Review of a nanobody against a beta-lactamase hydrolase-like protein

An arginine one residue from the end of the chain marks this site on the phosphatase-like domain-containing, beta-lactamase hydrolase-like protein from Pseudomonadota. Beside it, a helix runs out into a short loop. Every structure and outcome here is inferred from computer prediction, and nothing is measured.

The target sequence is: MAILKLDEHLYISPQLTKADAEQIAQLGIKTVICNRPDREEESQPDFAQIKQWLEQAGVTGFHHQPVTARDIQKHDVETFRQLIGQAEYPVLAYCRTGTRCSLLWGFRRAAEGMPVDEIIRRAQAAGVNLENFRERLDNARV

The starting nanobody, numbered sequentially along its chain, is: EVQLVESGGGVVQPGGSLRLSCVASRITFPIKYAAWYRQTPGNQRDWLATINLRGFTAYADSVKGRFTVSRDNAKNTVYLQMNSLRPEDTALYYCRDDKRKYWGQGTLVTVSS

Backbone model:
């Protein structure tokens, strides 16, 4: 499991577990955003459990913004942007694989004008393959 | 077809500044995504900065904080202000209409002592 930097002040990760608390403390993460609905898998720690574990690692901001990759709308992207913009840094966003949080970031960057090739390259460097979302990312550049 | 003409390239010492201009012609509406790229011999063109029609910007890490993209839609012109120039900034600089995918011809920037 890897907590990797996606952008200035923003890390992403697959599903967090209790074992991640030490690395989260070492990175100095202050805010955690969960983009995964609770109970997607039976063994999944829910967001309340993650909060309980990470408060002792120095995390003081917790936000639950569940989405599914197919249903991400413009308002979801704006909500994610606002959460990051108001957060104490650094921010860690997680979901099951990191894909949903990377997409929320990627749709915002595409709308700002970042080339889709660059978005995919940065996501890949942070451990997430967004190649299958290329058309949707390009369409966000309206 | 859209035509893009870059200007403002030249020779400058390290630490210096240059302002590039890109004038668009043969267009019926402003460039939605105006971008700057640069290219050194033997390499692919590297994205540097984009400004969208609403004025939001994005920058490559290598130039963030030193370069500023801006636009004047009344003049169909996009600018790249380059500060704190380094020898590794030496390149051909291209303007691009990133939505319509048209390139300018490039303007050469040389940073040397």
């Amino acid at each position: 499991m890897a907590i990797l930097k996606l952008d200035e002040h923003l890390y992403i990760s697959p599903q967090l577990t209790k074992a991640d608390a030490e690395q989260i403390a070492q990175l100095g993460i202050k805010t955690v955003i969960c983009n995964r609905p609770d109970r997607e898998e039976e063994s999944q720690p829910d967001f309340a459990q993650i909060k309980q574990w990470l408060e002792q690692a120095g995390v003081t901001g917790f936000h639950h913004q569940p989405v599914t990759a197919r249903d991400i709308q413009k308002h979801d992207v704006e909500t994610f942007r606002q959460l990051i913009g108001q957060a104490e840094y650094p921010v860690l966003a997680y979901c099951r694989t990191g894909t949903r949080c990377s997409l929320l970031w990627g749709f915002r960057r595409a709308a700002e004008g970042m080339p889709v090739d660059e978005i995919i390259r940065r996501a890949q460097a942070a451990g997430v393959n967004l190649e299958n979302f290329r058309e949707r990312l390009d369409n966000a550049r309206v | 077809e859209v035509q893009l003409v870059e200007s403002g390239g030249g020779v400058v010492q390290p630490g210096g500044s240059l302002r590039l201009s890109c004038v668009a012609s043969r267009i019926t509406f402003p460039i939605k995504y105006a971008a700057w790229y640069r290219q050194t011999p033997g390499n692919q063109r590297d994205w540097l900065a984009t400004i969208n029609l609403r004025g939001f910007t994005a920058y490559a890490d290598s130039v963030k904080g030193r370069f500023t993209v801006s636009r004047d839609n009344a003049k169909n012109t996009v600018y790249l202000q380059m500060n704190s120039l380094r020898p590794e900034d030496t390149a051909l600089y291209y303007c691009r209409d990133d939505k319509r995918k048209y390139w300018g011809q490039g303007t050469l920037v040389t940073v040397s002592s």

Each mutant is built on the baseline, the best design so far, and compared with it. Swaps always refer to the nanobody.

The first mutant is Y33R/F56Y/D98Y. Tyr33 in CDR1 hydrogen-bonds to the backbone of target Ala111, Arg141 and Val142, Phe56 in CDR2 grazes target Glu112, and Asp98 in CDR3 forms a salt bridge with Arg141. On the matter of these swaps, predicted binding suffers badly, and the starting design stays. No reliable complex emerges. Removing an acid and adding a positive charge near Arg141 is a plausible cause, though no swap is isolated.

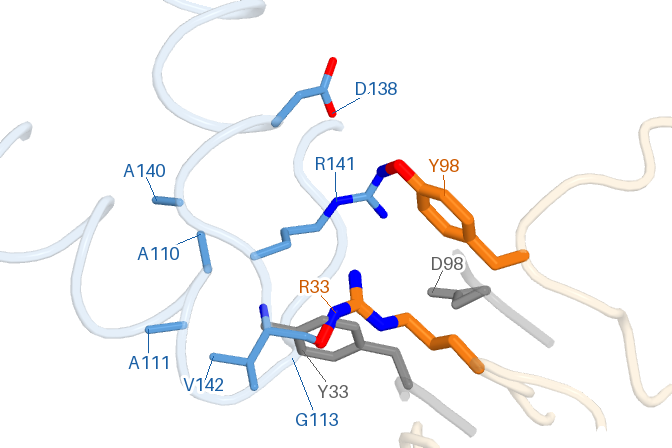
Y33R and D98Y near target Ala111, Gly113, Arg141 and Val142, with old side chains in gray, new ones in orange and target residues in blue. These views use one predicted model apiece and draw its polar contacts as dashes; the text follows the consensus of the predictions, so the two can differ.

Next is R54E/A58L/K99L. In CDR2, Arg54 has no steady contact and Ala58 rests against target Met114, while Lys99 in CDR3 brushes target Arg141. Judged against the baseline, the trio confers improved predicted binding and is carried forward. Leu58 spreads across target Arg109, Glu112, Gly113 and Met114, whereas Glu54 and Leu99 add no contacts. Elsewhere, nanobody Lys32 gains a backbone partner in Val142, Asn52 shifts its hydrogen bond from Ala111 to Glu112, and Asp61 loses its salt bridge to Arg122. Better packing or reduced positive charge could each explain the gain.

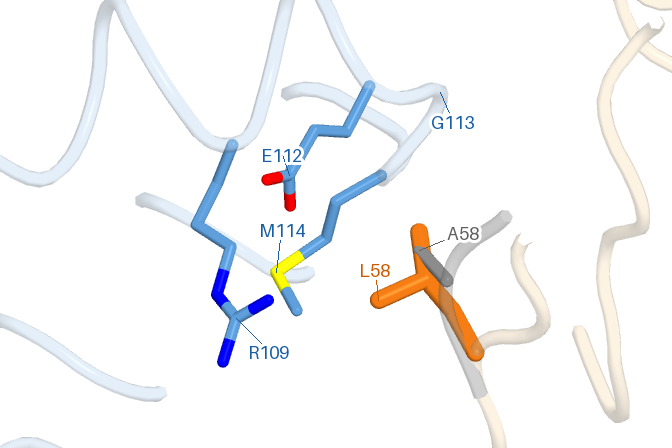
A58L beside target Arg109, Glu112, Gly113 and Met114.

L58A reverses one of those swaps, trimming the leucine that spans target Arg109 and Glu112 through Met114. I'd call it about neutral for predicted binding, so Leu58 stays. Ala58 reaches only Met114, while the nanobody's Asn52 and Asp61 recover their earlier bonds. The leucine's extra contacts thus seem dispensable, and the previous gain more likely comes from R54E, K99L or both.

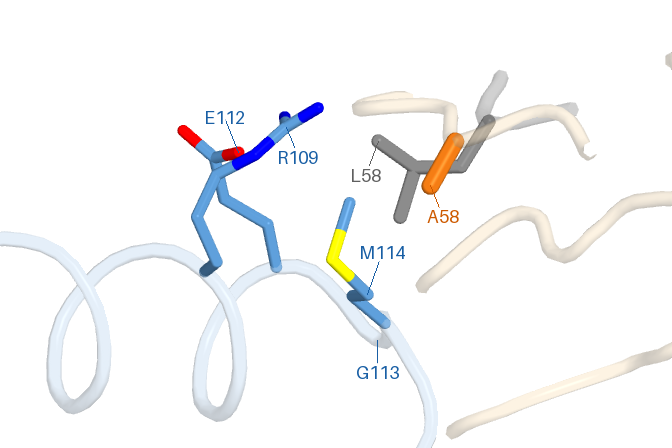
L58A beside target Arg109, Glu112, Gly113 and Met114.

Y33W replaces the tyrosine that now lies against target Ala111, Glu112, Gly113 and Arg141, bonding to the backbone of Ala111 and Arg141. With this swap, predicted binding suffers severely, and Tyr33 stays. The model cannot place the nanobody with confidence. The double ring is probably too bulky for the space between the target's loop and its chain end.

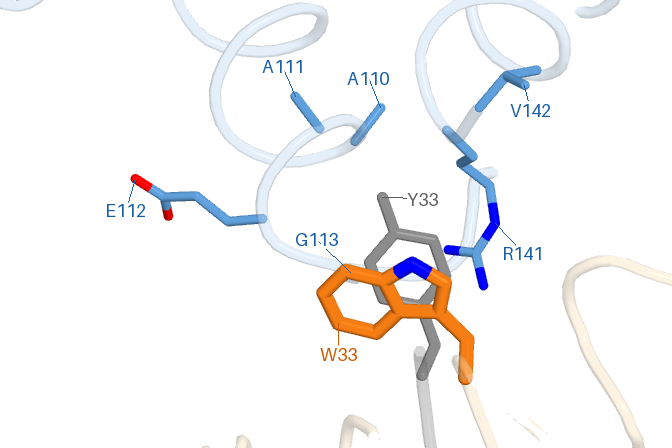
Y33W among target Ala111, Glu112, Gly113, Arg141 and Val142.

D98N turns the aspartate paired with target Arg141 into an amide. Against the baseline, it confers greatly diminished predicted binding and is dropped. No dependable docking remains. Asparagine is nearly the same size and can still hydrogen-bond, which points to the negative charge as what matters.

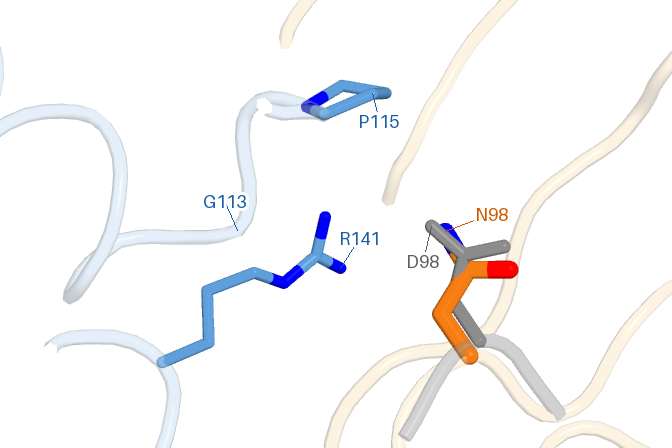
D98N laid onto the earlier design's pose, near target Gly113, Pro115 and Arg141.

D98H puts an imidazole ring in place of the same salt-bridging aspartate. I'd call it a heavy loser for predicted binding, and Asp98 stays. The complex is again too uncertain to read. Histidine is polar but offers target Arg141 no countercharge, which fits the asparagine result.

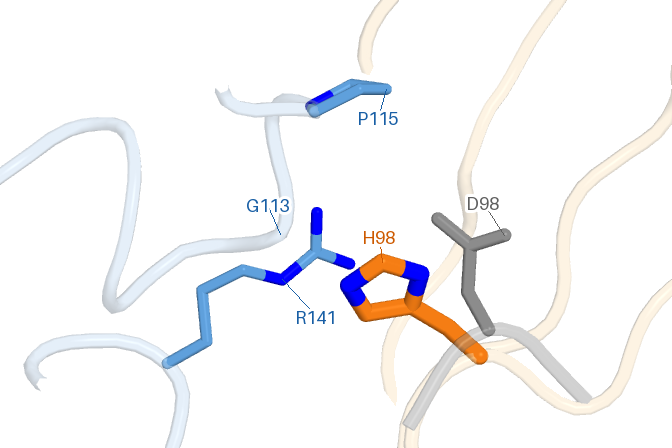
D98H laid onto the earlier design's pose, near target Gly113, Pro115 and Arg141.

Y33F removes the hydroxyl from the tyrosine bonded to the backbone of target Ala111 and Arg141. On the matter of this swap, predicted binding improves, and it joins the baseline. Phe33 gives up both bonds but still sits against Glu112, Gly113 and Arg141. Nanobody Lys32 picks up a bond to the Arg141 backbone, while Asn52 loses its bond to Glu112. The ring appears to be the useful part, and a partly buried hydroxyl may not repay the cost of shedding water.

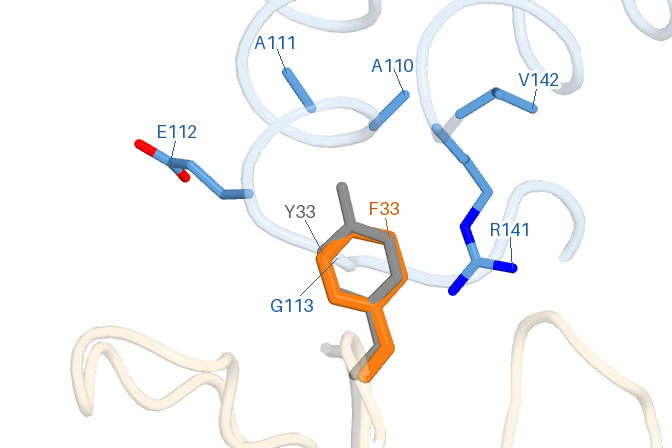
Y33F among target Ala111, Glu112, Gly113, Arg141 and Val142.

A34M/G55L enlarges Ala34 in CDR1 and Gly55 in CDR2, neither of which steadily touches the target. Judged against the baseline, the pair confers improved predicted binding, and both are kept. The new side chains make no steady contact either, but nanobody Asn52 regains the Glu112 backbone and Leu99 settles against target Val142. An indirect effect on loop shape is possible, though the contacts cannot say how or through which swap.

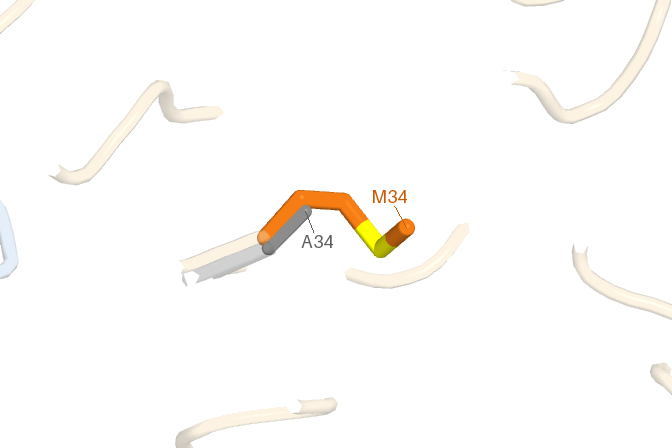
A34M, with no target residue close enough to be drawn.

T50S/L58F/Y59R alters three CDR2 residues. Thr50 rests on target Gly113, Leu58 covers the patch around Met114, and the backbone of Tyr59 hydrogen-bonds to target Arg122. I'd call the set a loser for predicted binding, and it is discarded. Ser50 only skims Gly113 and Pro115, Phe58 reaches nothing new, and Arg59 keeps just a faint contact with Arg122. The Lys32 bond to target Arg141 and the Leu99 contact with Val142 also go. Looser packing at 50 or charge repulsion at 59 may contribute, but the blame cannot be divided.

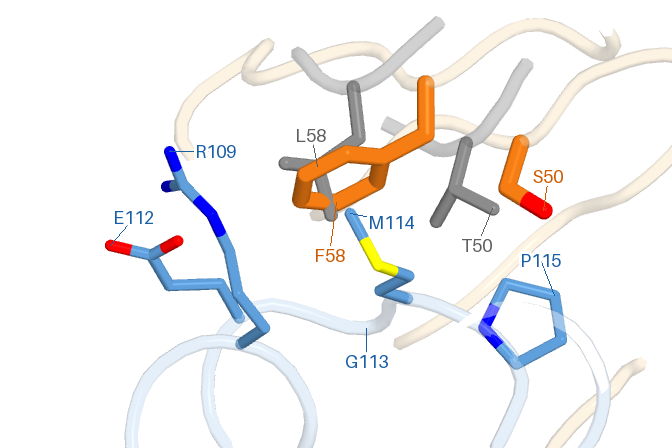
L58F and T50S beside target Arg109, Glu112, Gly113, Met114 and Pro115.

F56Y, this time alone, adds a hydroxyl to the ring now leaning on target Glu112. Predicted binding is essentially unaffected, so Phe56 stays. Tyr56 keeps that contact and adds a hydrogen bond to target Arg109. Such a bond may merely replace one that water already supplies.

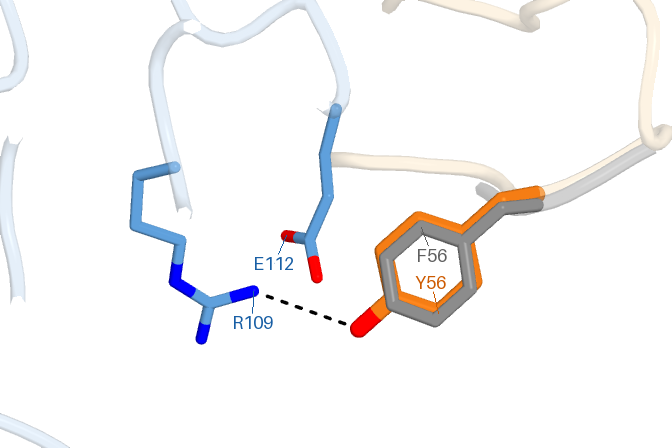
F56Y beside target Arg109 and Glu112.

F33W enlarges the ring nestled against target Glu112, Gly113 and Arg141. Judged against the baseline, it confers sharply diminished predicted binding, and Phe33 stays. No trustworthy arrangement of the two chains is found. Tryptophan has now fared poorly in two backgrounds, strengthening the case for a size limit.

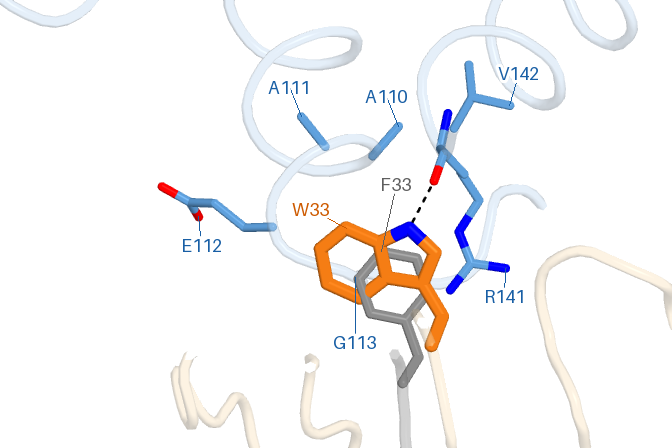
F33W among target Ala111, Glu112, Gly113, Arg141 and Val142.

F56I trades the ring on target Glu112 for a branched aliphatic side chain. I'd call it a winner for predicted binding, and it enters the baseline. Ile56 touches the same glutamate, so the contacts do not explain the gain. A compact side chain may fit better along the glutamate's carbon stem.

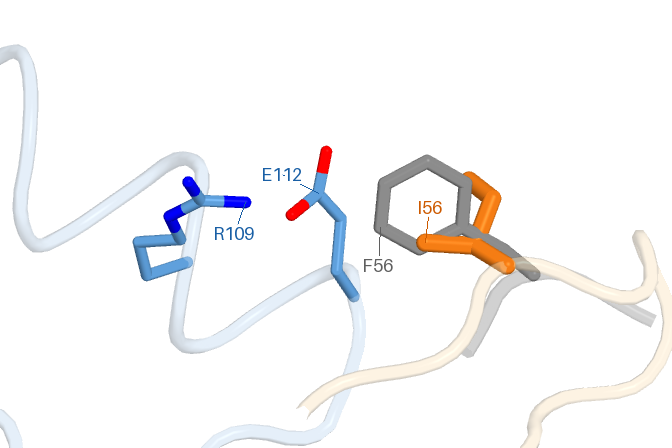
F56I beside target Arg109 and Glu112.

N52Y replaces the CDR2 asparagine that hydrogen-bonds to the backbone of target Glu112. On this swap, predicted binding suffers greatly, and Asn52 stays. The modelled complex becomes unreliable. A short amide can bond to a backbone at close range, where a tyrosine probably cannot fit.

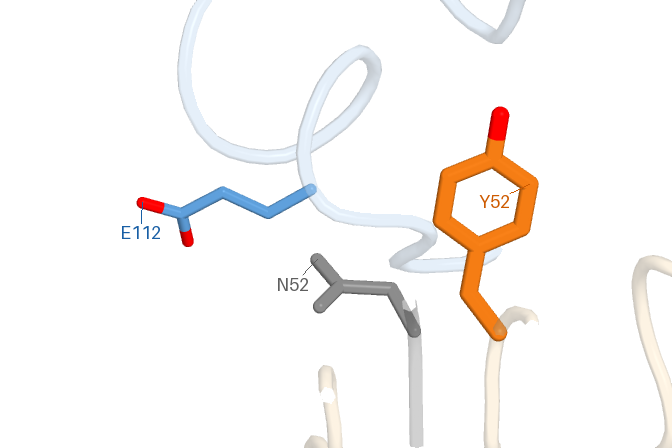
N52Y beside target Glu112.

T50F puts a ring where threonine meets target Gly113. Against the baseline, it confers far weaker predicted binding and is rejected. No convincing binding mode survives. Glycine has no side chain and lets the nanobody come very close, so phenylalanine likely holds the surfaces apart.

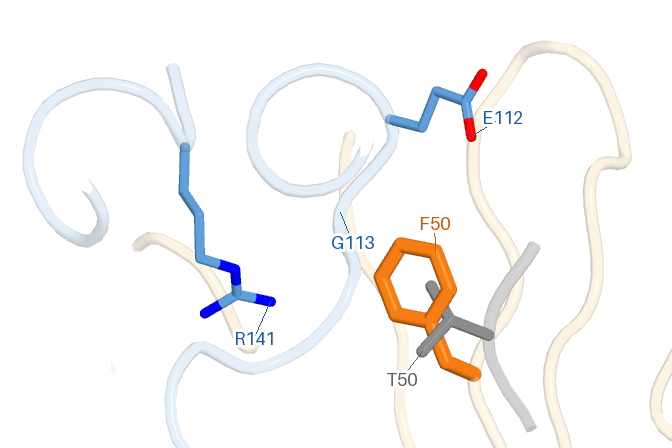
T50F near target Glu112, Gly113 and Arg141.

I56L moves the branch point of the side chain lying on target Glu112. I'd call it roughly neutral for predicted binding, and Ile56 stays. Leu56 holds the same contact, while nanobody Lys32 adds a bond to the Val142 backbone and Leu58 loses target Arg109. Aliphatic character at this size seems to matter more than exact shape.

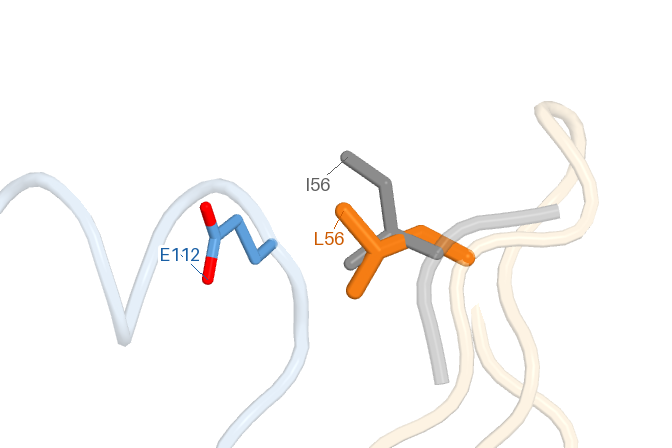
I56L beside target Glu112.

D98Q/L99E shifts the CDR3 acid along by one position. Asp98 holds target Arg141 through both a salt bridge and a backbone hydrogen bond, and Leu99 lies against Arg141 and Val142. On the matter of this pair, predicted binding suffers heavily, and the baseline stands. Gln98 keeps the backbone bond and adds one to target Gly113, but the salt bridge is gone. Glu99 hardly reaches Arg141 and loses Val142. The swaps are not separated, but an acid next door seems no substitute for one at 98.

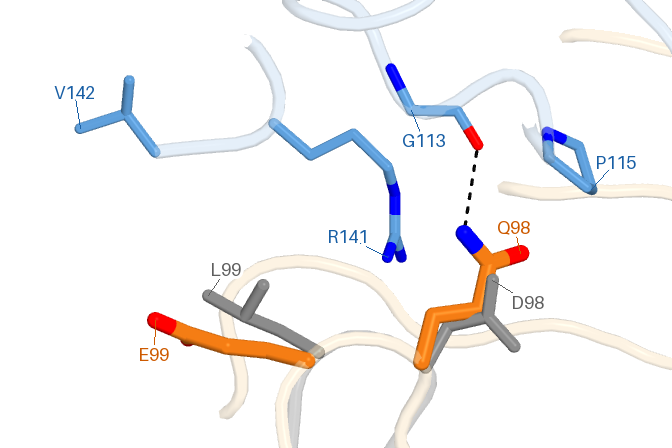
D98Q and L99E near target Gly113, Pro115, Arg141 and Val142.

The best design overall carries Y33F/A34M/R54E/G55L/F56I/A58L/K99L. Its modelled interface is confident, and it is predicted to bind far better than the start.

Its sequence is: EVQLVESGGGVVQPGGSLRLSCVASRITFPIKFMAWYRQTPGNQRDWLATINLELITLYADSVKGRFTVSRDNAKNTVYLQMNSLRPEDTALYYCRDDLRKYWGQGTLVTVSS

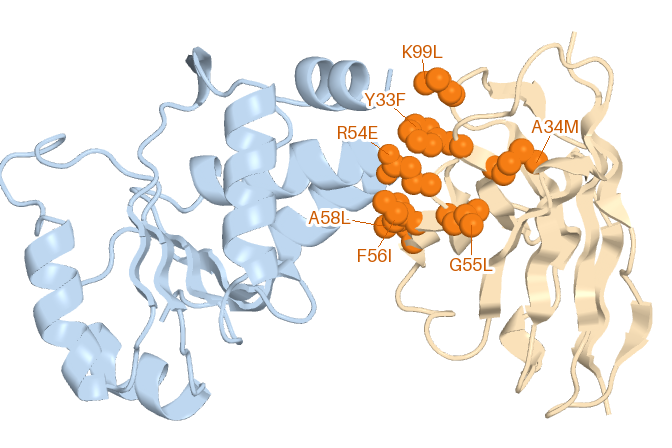
The whole final complex, with the target in pale blue, the nanobody in pale orange and side chains that differ from the start as orange spheres.

The predictions favor a binder that grips target Arg141 and fits closely over the Glu112 to Met114 stretch. On the nanobody, that means aspartate at 98 for the salt bridge, phenylalanine at 33 between those two features, small residues at 50 and 52 such as threonine and asparagine, and isoleucine or leucine at 56. Position 58 accepts alanine or leucine. Met34, Glu54, Leu55 and Leu99 are worth keeping, though none is tested alone. Around this core, the final model places nanobody Lys32 on the Arg141 backbone, Trp47 on Pro115 and Glu118, and the Tyr59 backbone on Arg122, with framework salt bridges from Asp61 to target Arg121 and Lys64 to target Glu8.

The predictions disfavor losing the charge at 98, tryptophan at 33, and aromatic rings at 50 or 52. They also caution against chasing hydrogen bonds, since adding one at 56 brings no clear benefit and giving them up at 33 accompanies an improvement.